Engineer: The target is the protein component of ribonuclease P from Actinomycetota, or possibly one domain of it.

Its sequence is: MLAAINRLTSREDFARVTRSPIRSTTKSLVGYLSKEPNLISPKVGFVVSRAIGGSVIRHRVTRQLRHASKSSLHILPPQSMVVIRATKHEQNVHNEIPRLFTALNEKAGR

The starting binder is a nanobody: EVQLVESGGGVVQPGRSLRLSCAASGFDLYDYAMHWVRQAPGKGLEWIGNIGFFDSKEYNPSLKSLVTISRDDSTNTLYLQMNSLRAEDTAIYYCARSEFPGPIGELDYWGKGTLVTVSS

This is the structural model for those sequences.
Amino acid sequence: MLAAINRLTSREDFARVTRSPIRSTTKSLVGYLSKEPNLISPKVGFVVSRAIGGSVIRHRVTRQLRHASKSSLHILPPQSMVVIRATKHEQNVHNEIPRLFTALNEKAGR
Amino acid sequence: EVQLVESGGGVVQPGRSLRLSCAASGFDLYDYAMHWVRQAPGKGLEWIGNIGFFDSKEYNPSLKSLVTISRDDSTNTLYLQMNSLRAEDTAIYYCARSEFPGPIGELDYWGKGTLVTVSS
Repeated sequence: MLAAINRLTSREDFARVTRSPIRSTTKSLVGYLSKEPNLISPKVGFVVSRAIGGSVIRHRVTRQLRHASKSSLHILPPQSMVVIRATKHEQNVHNEIPRLFTALNEKAGR
Repeated sequence: EVQLVESGGGVVQPGRSLRLSCAASGFDLYDYAMHWVRQAPGKGLEWIGNIGFFDSKEYNPSLKSLVTISRDDSTNTLYLQMNSLRAEDTAIYYCARSEFPGPIGELDYWGKGTLVTVSS
């Protein structure tokens, strides 16, 4: 489970991060990264599209993404906030997270 | 099928207010950034503003004090409120969709427009 210190929770932070030009897309995910010079560890937030299903399905997808994000957190720059938007219901969505985080980190280094 | 249908245009006197609507179908407008754009007679496109994720808003600085963008989840409808209308606000007003908030970039679907004429 993703630790509380690594969870993005503020509505204002979600709005700011999703306007970032640092973006990447996988089969079912869109990722946004904002550089945050005052952070000491990355924060990750999740938005699950209403197109995926009802609240039960969306909660399950969110839990899958949190678990996968914990395993890949080391890929992200420590001074970053990331929002992951899930757009399609895929059984193995967790396999997309390392690729997404790698792409975001590479674009952030430019 | 994605469709955007603007309504609420017409002839209005200077100094009055007007609210335009944009009915969205074929997608949930909360999953996208939604924009308003206008084109005055004989002029190019002018971006008015957008509403992005979590209802974050950006406006053209020259129009910021005169306009408000909002949307209603229950009716899947985008709105543009315009105040203190002037003759130079005469234009065709379009709503448009993009995957990302930000300046006018890749707007993937447009409405047909609604004409606003500001005349005494």

Where is the site?

Analyst: It spans the target's helical residues Arg11, Phe14, Ala15, Thr18, Arg19, Arg50 and Ala51, strand residues Arg23, Thr25, Val30, Tyr32, Val47 and Arg85, and loop residue Ser49. Numbering is sequential along each chain, with no antibody scheme. All structures and outcomes here are computed predictions, not measurements.

Engineer: What does D31T+F54W+K57H do to the nanobody?

Analyst: It scores below the start. Originally, Asp31 in CDR1 hydrogen-bonds to target Ser49, Phe54 in CDR2 lies against target Arg11, Phe14 and Val47, and Lys57 only grazes the target. The variant cannot be placed reliably, and no single replacement can be blamed.

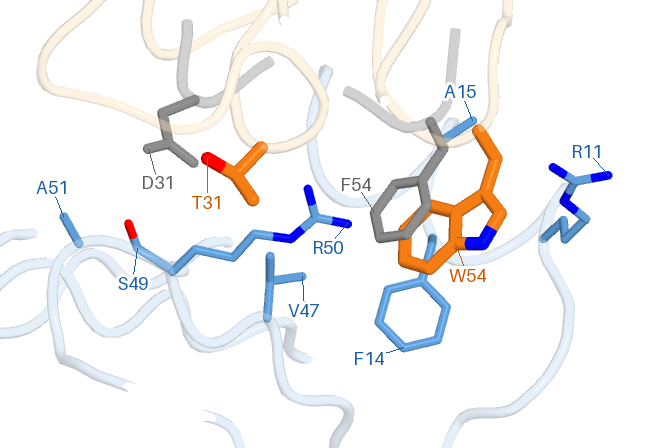
F54W and D31T near target Arg11, Phe14, Val47 and Ser49, with old side chains gray, new ones orange and target residues blue. In every panel, a dashed line is a polar contact in that particular model; the text follows the consensus of the predictions, so the two can differ.

Engineer: And D31W alone?

Analyst: That ranks lower than the start. Its placement is uncertain, but a bulky indole may be a poor substitute for a small hydrogen-bonding group beside target Ser49.

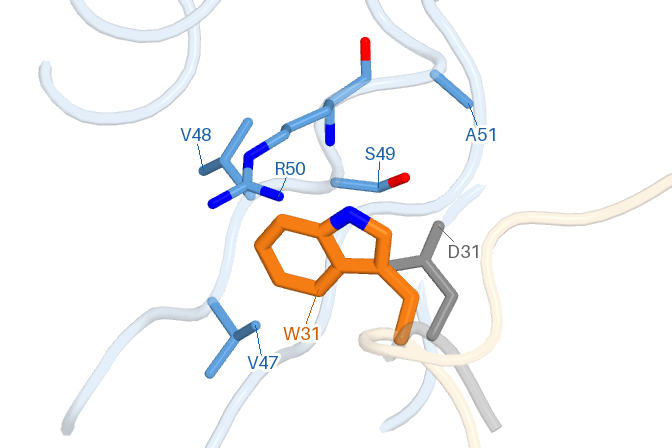
D31W beside target Val47, Ser49 and Arg50.

Engineer: What about E99D+P101G+P103G in CDR3?

Analyst: The design scores below the start. Binder Pro101 rests on target Arg19 beforehand, while Glu99 and Pro103 make little or no contact. No dependable complex emerges; trading prolines for glycines may loosen the loop.

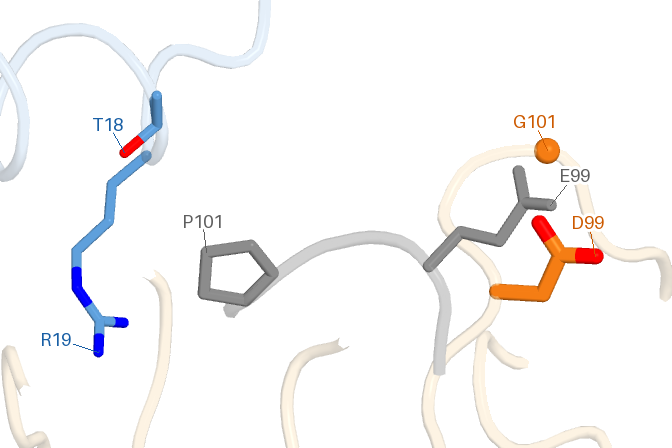
P101G and E99D, overlaid on the earlier design's pose, near target Thr18 and Arg19.

Engineer: How does G52Y+E58A+L107I fare?

Analyst: It ranks far higher and becomes the running best. Where Gly52 hardly reaches the target, Tyr52 lies against target Thr18 and Arg19 and hydrogen-bonds to target Tyr32. Ala58 gives up a salt bridge to Arg19, and position 107 has no steady contact either way. Elsewhere, binder Ser56 settles against Arg19, and target Arg85 gains a salt bridge from binder Glu99 while losing its bond to the Asp31 backbone. Tyrosine filling empty space is the likeliest cause, though the replacements arrive together.

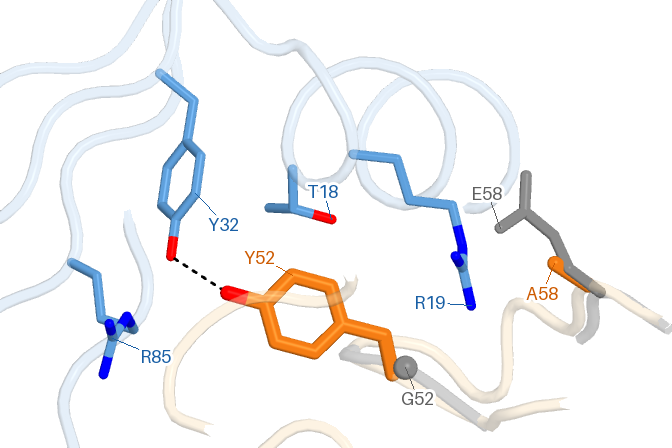
G52Y and E58A with target Thr18, Arg19, Tyr32 and Arg85.

Engineer: What happens with P101E?

Analyst: It is predicted to be very damaging. Glu101 keeps proline's contact with target Arg19 and adds a salt bridge, so the contacts don't explain the drop. Proline's rigidity may matter to CDR3.

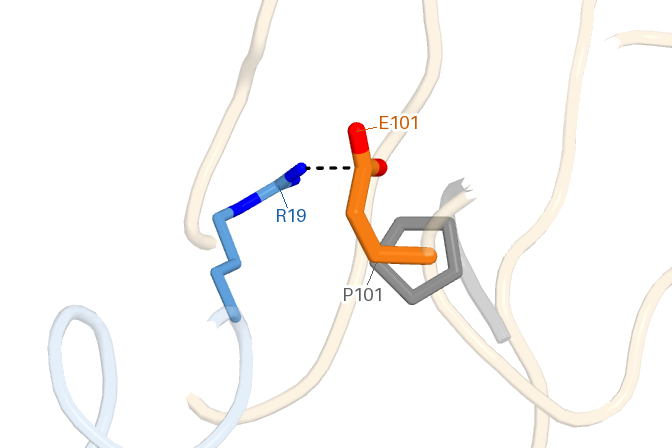
P101E beside target Arg19.

Engineer: And F53L in CDR2?

Analyst: This scores above the running best and is carried forward. Leucine touches target Thr18 and Arg85 just as phenylalanine does. Arg85 regains its hydrogen bond to the binder's Asp31 backbone and loses the bridge to Glu99. A smaller hydrophobic side chain perhaps lets that arginine settle more comfortably.

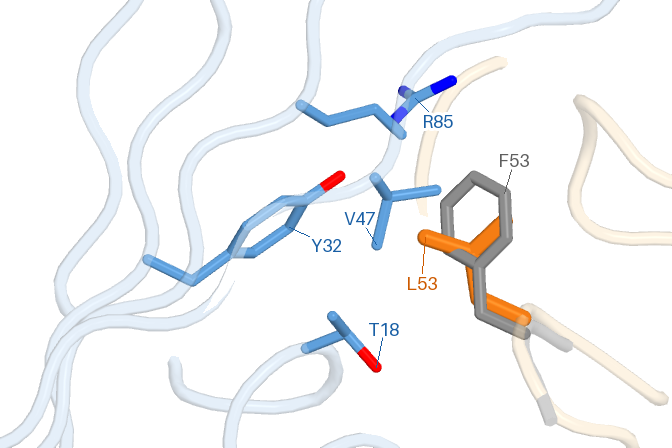
F53L among target Thr18, Tyr32, Val47 and Arg85.

Engineer: What comes of D28Y+Y30G+S56D?

Analyst: It ranks lower than the running best. Tyr28 leans on target Arg50, which Asp28 only brushes, but the binder's framework Asp73 loses its salt bridge to that arginine. Binder position 30 has no steady contact before or after. Asp56 turns serine's side-chain hydrogen bond with target Arg19 into a salt bridge. This design alone cannot separate the effects.

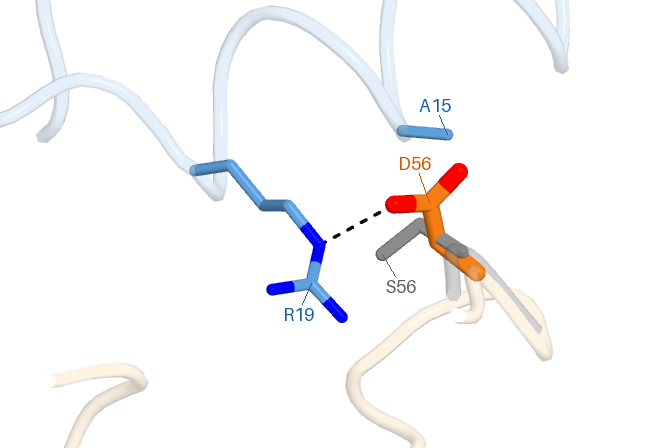
S56D with target Ala15 and Arg19.

Engineer: And S56D by itself?

Analyst: It also scores below the running best. Aspartate keeps the packing against target Ala15 and Arg19 and the backbone hydrogen bond, and again forms the salt bridge. Stripping water from a carboxylate in this close contact may cost more than the charge pair returns.

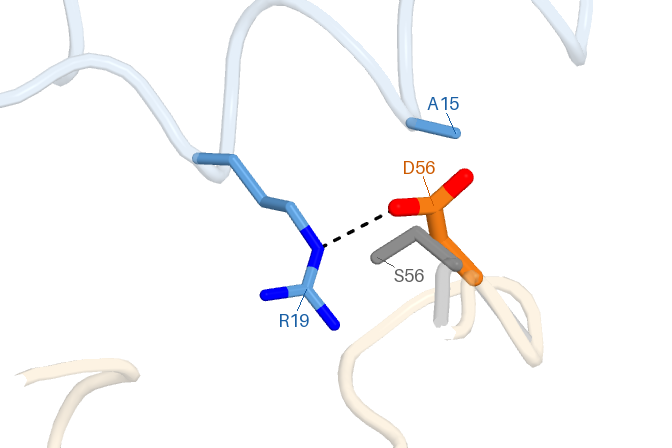
S56D alone, beside target Ala15 and Arg19.

Engineer: How about Y52L+D55G+S56G?

Analyst: That design ranks far lower, with no trustworthy placement. It removes the binder's Tyr52 ring, the Asp55 carboxylate that pairs with target Arg11, and the Ser56 hydroxyl that bonds to target Arg19. Any of these losses could contribute.

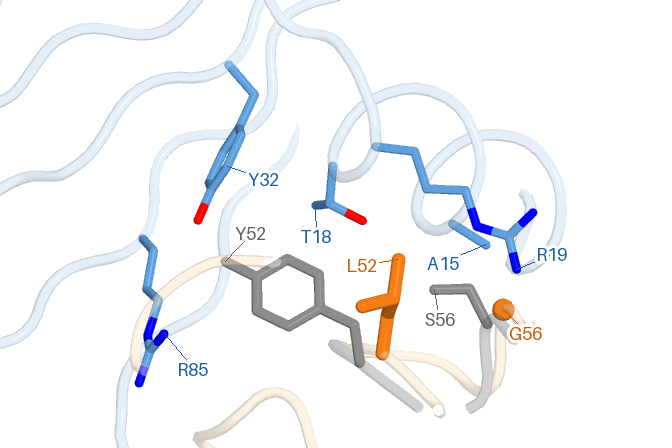
Y52L and S56G near target Ala15, Thr18, Arg19 and Tyr32.

Engineer: What does Y52A do?

Analyst: It scores far below the running best. Alanine scarcely reaches target Arg19, and loses both the packing against target Thr18 and the hydrogen bond to target Tyr32. This isolates the binder's Tyr52 side chain as a major contributor to predicted binding.

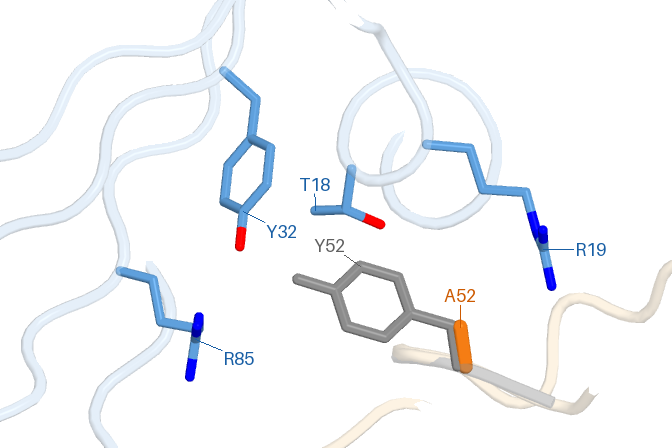
Y52A facing target Thr18, Arg19 and Tyr32.

Engineer: And D31E?

Analyst: It is predicted to be tolerated, ranking about level, so Asp31 stays. Glutamate keeps the hydrogen bonds to target Ser49 and Arg85. It adds packing against Ser49, a bond to the target's Arg50 backbone and a salt bridge with Arg85. The cost of ordering a longer side chain may cancel those gains.

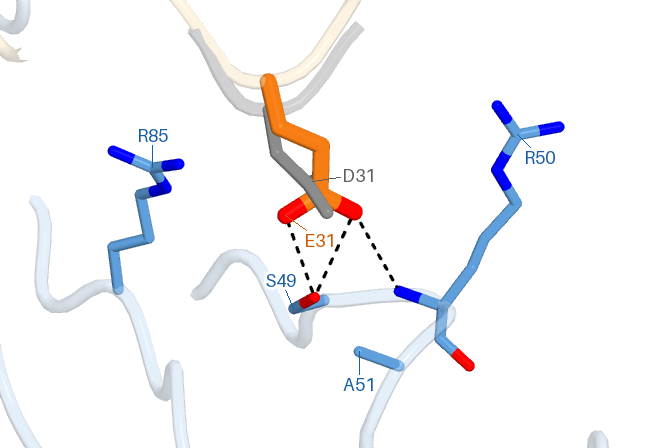
D31E with target Ser49, Arg50, Ala51 and Arg85.

Engineer: Where does Y52Q+A58Y+P103G land?

Analyst: It ranks far lower, and the complex is too uncertain to read. Binder Ala58 and Pro103 make little or no contact in the running best, so losing the Tyr52 ring is the natural suspect, although the other replacements may add harm.

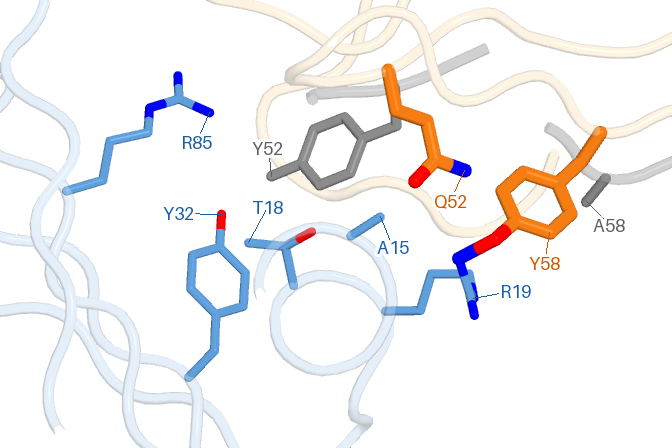
Y52Q and A58Y near target Ala15, Thr18, Arg19 and Tyr32.

Engineer: What about Y30F+L53F+K57P?

Analyst: The combination is predicted to be very damaging. Phe30 just brushes target Arg50, Phe53 keeps leucine's partners, and Pro57, like lysine, only skims target Arg19. However, binder Ser56 loses its packing against Arg19. Proline may distort CDR2, and L53F undoes an earlier gain, but their shares are unknown.

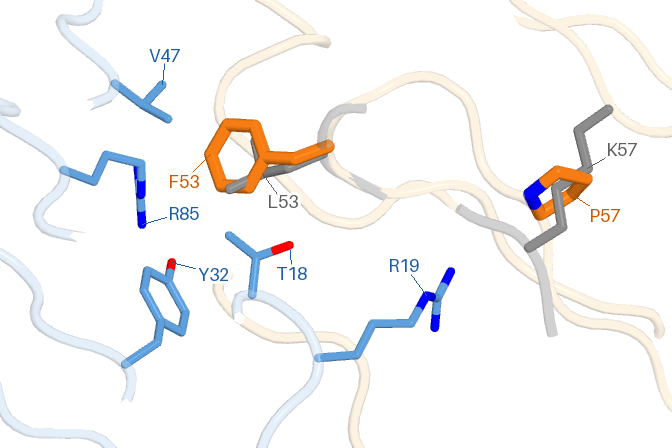
L53F and K57P with target Thr18, Arg19, Val47 and Arg85.

Engineer: And I51E?

Analyst: It scores about the same and is not kept. Either side chain makes only glancing contact with target Arg19, which fits a minor role at the interface.

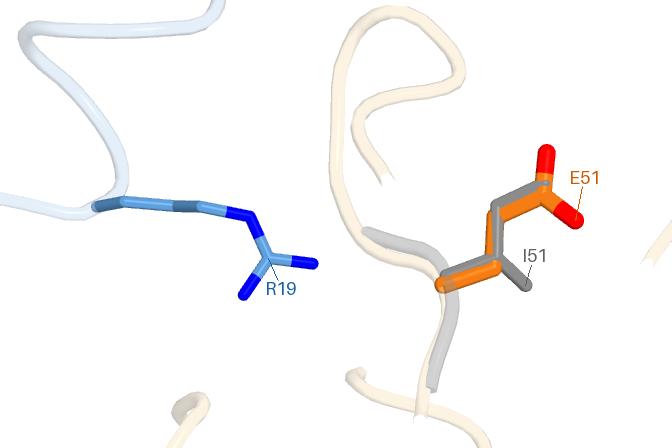
I51E near target Arg19.

Engineer: How does F54I+S56E+A58E do?

Analyst: It scores far below the running best and has no reliable placement. It removes the Phe54 ring from target Arg11, Phe14, Ala15 and Val47, and puts acids at binder positions near target Arg19. Lost aromatic packing and a charge at position 56 are both plausible causes, neither isolated here.

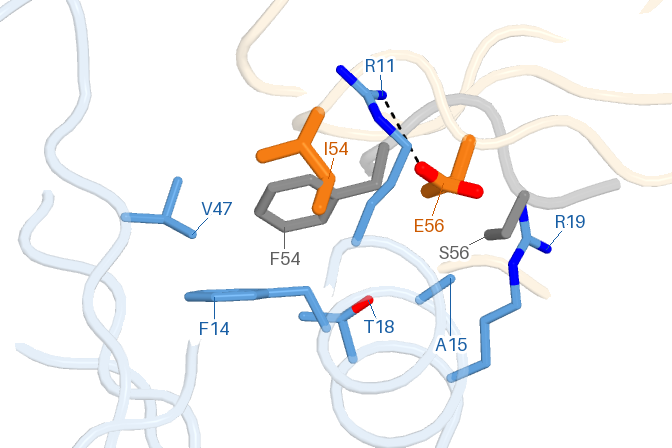
F54I and S56E among target Arg11, Phe14, Ala15, Arg19 and Val47.

Engineer: What does Y52L do on its own?

Analyst: It is predicted to be highly damaging. Leucine's contacts cannot be assigned with confidence, but it has neither a flat ring to lay against target Arg19 nor a hydroxyl for target Tyr32. Hydrophobicity alone seems insufficient here.

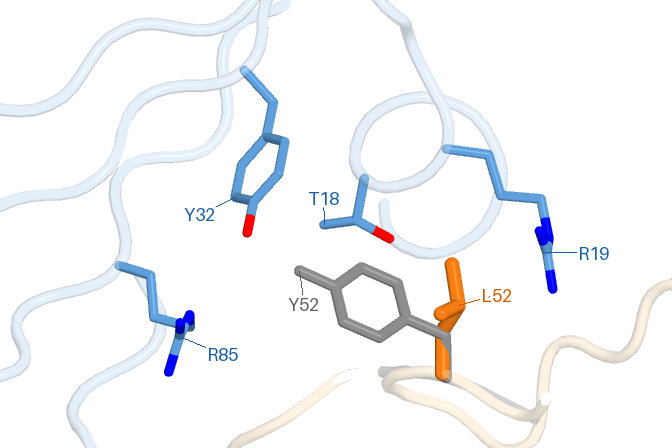
Y52L beside target Thr18, Arg19 and Tyr32.

Engineer: And L53Y?

Analyst: That ranks lower than the running best. Tyrosine keeps contact with target Thr18 and Arg85, reaches target Val47 and hydrogen-bonds to Arg85. As with Phe53 just before F53L, Arg85 pairs with binder Glu99 instead of the Asp31 backbone. Both rings trail leucine, suggesting that fit matters more here than added contacts.

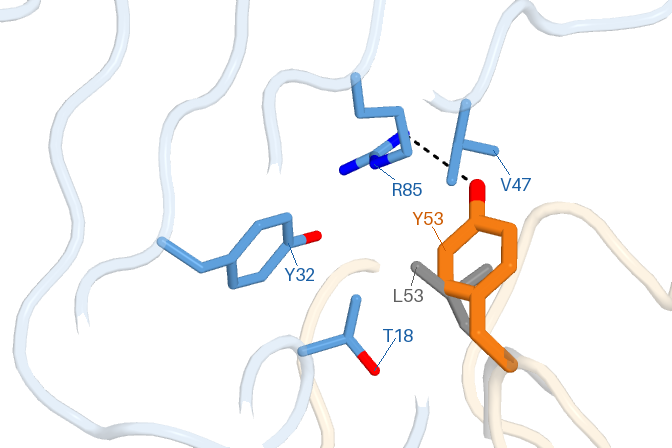
L53Y among target Thr18, Tyr32, Val47 and Arg85.

Engineer: Which design is best overall?

Analyst: The one carrying G52Y+F53L+E58A+L107I. It ranks far higher than the start, and its interface is predicted with confidence.

Its sequence is: EVQLVESGGGVVQPGRSLRLSCAASGFDLYDYAMHWVRQAPGKGLEWIGNIYLFDSKAYNPSLKSLVTISRDDSTNTLYLQMNSLRAEDTAIYYCARSEFPGPIGEIDYWGKGTLVTVSS

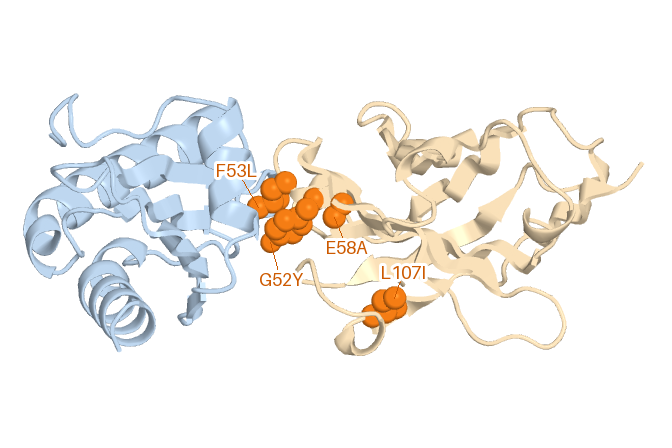
The whole final complex, with the target pale blue, the binder pale orange and the side chains changed from the start as orange spheres.

Engineer: What does this target want from a binder?

Analyst: The predictions favor an interface centered on CDR2. Binder position 52 wants tyrosine, covering target Thr18 and Arg19 and bonding to target Tyr32. Position 53 prefers leucine to an aromatic ring against target Thr18 and Arg85, and position 56 prefers neutral serine to aspartate beside Arg19. In CDR3, proline at 101 is strongly favored over glutamate.

The best design also keeps Phe54 on the patch around target Phe14 and Val47, Asp55 paired with target Arg11, Asn50 bonded to target Arg19, Asp73 paired with target Arg50, and Phe100 against target Arg23 and Val30, though none of these is varied alone. Binder position 31 accepts either acid beside target Ser49.

The predictions disfavor removing Tyr52, putting tryptophan at 31, and adding acids at 56 or 101. Although the site is rich in arginine, a new salt bridge does not by itself improve predicted binding, and close fit with well-placed hydrogen bonds appears to count for more.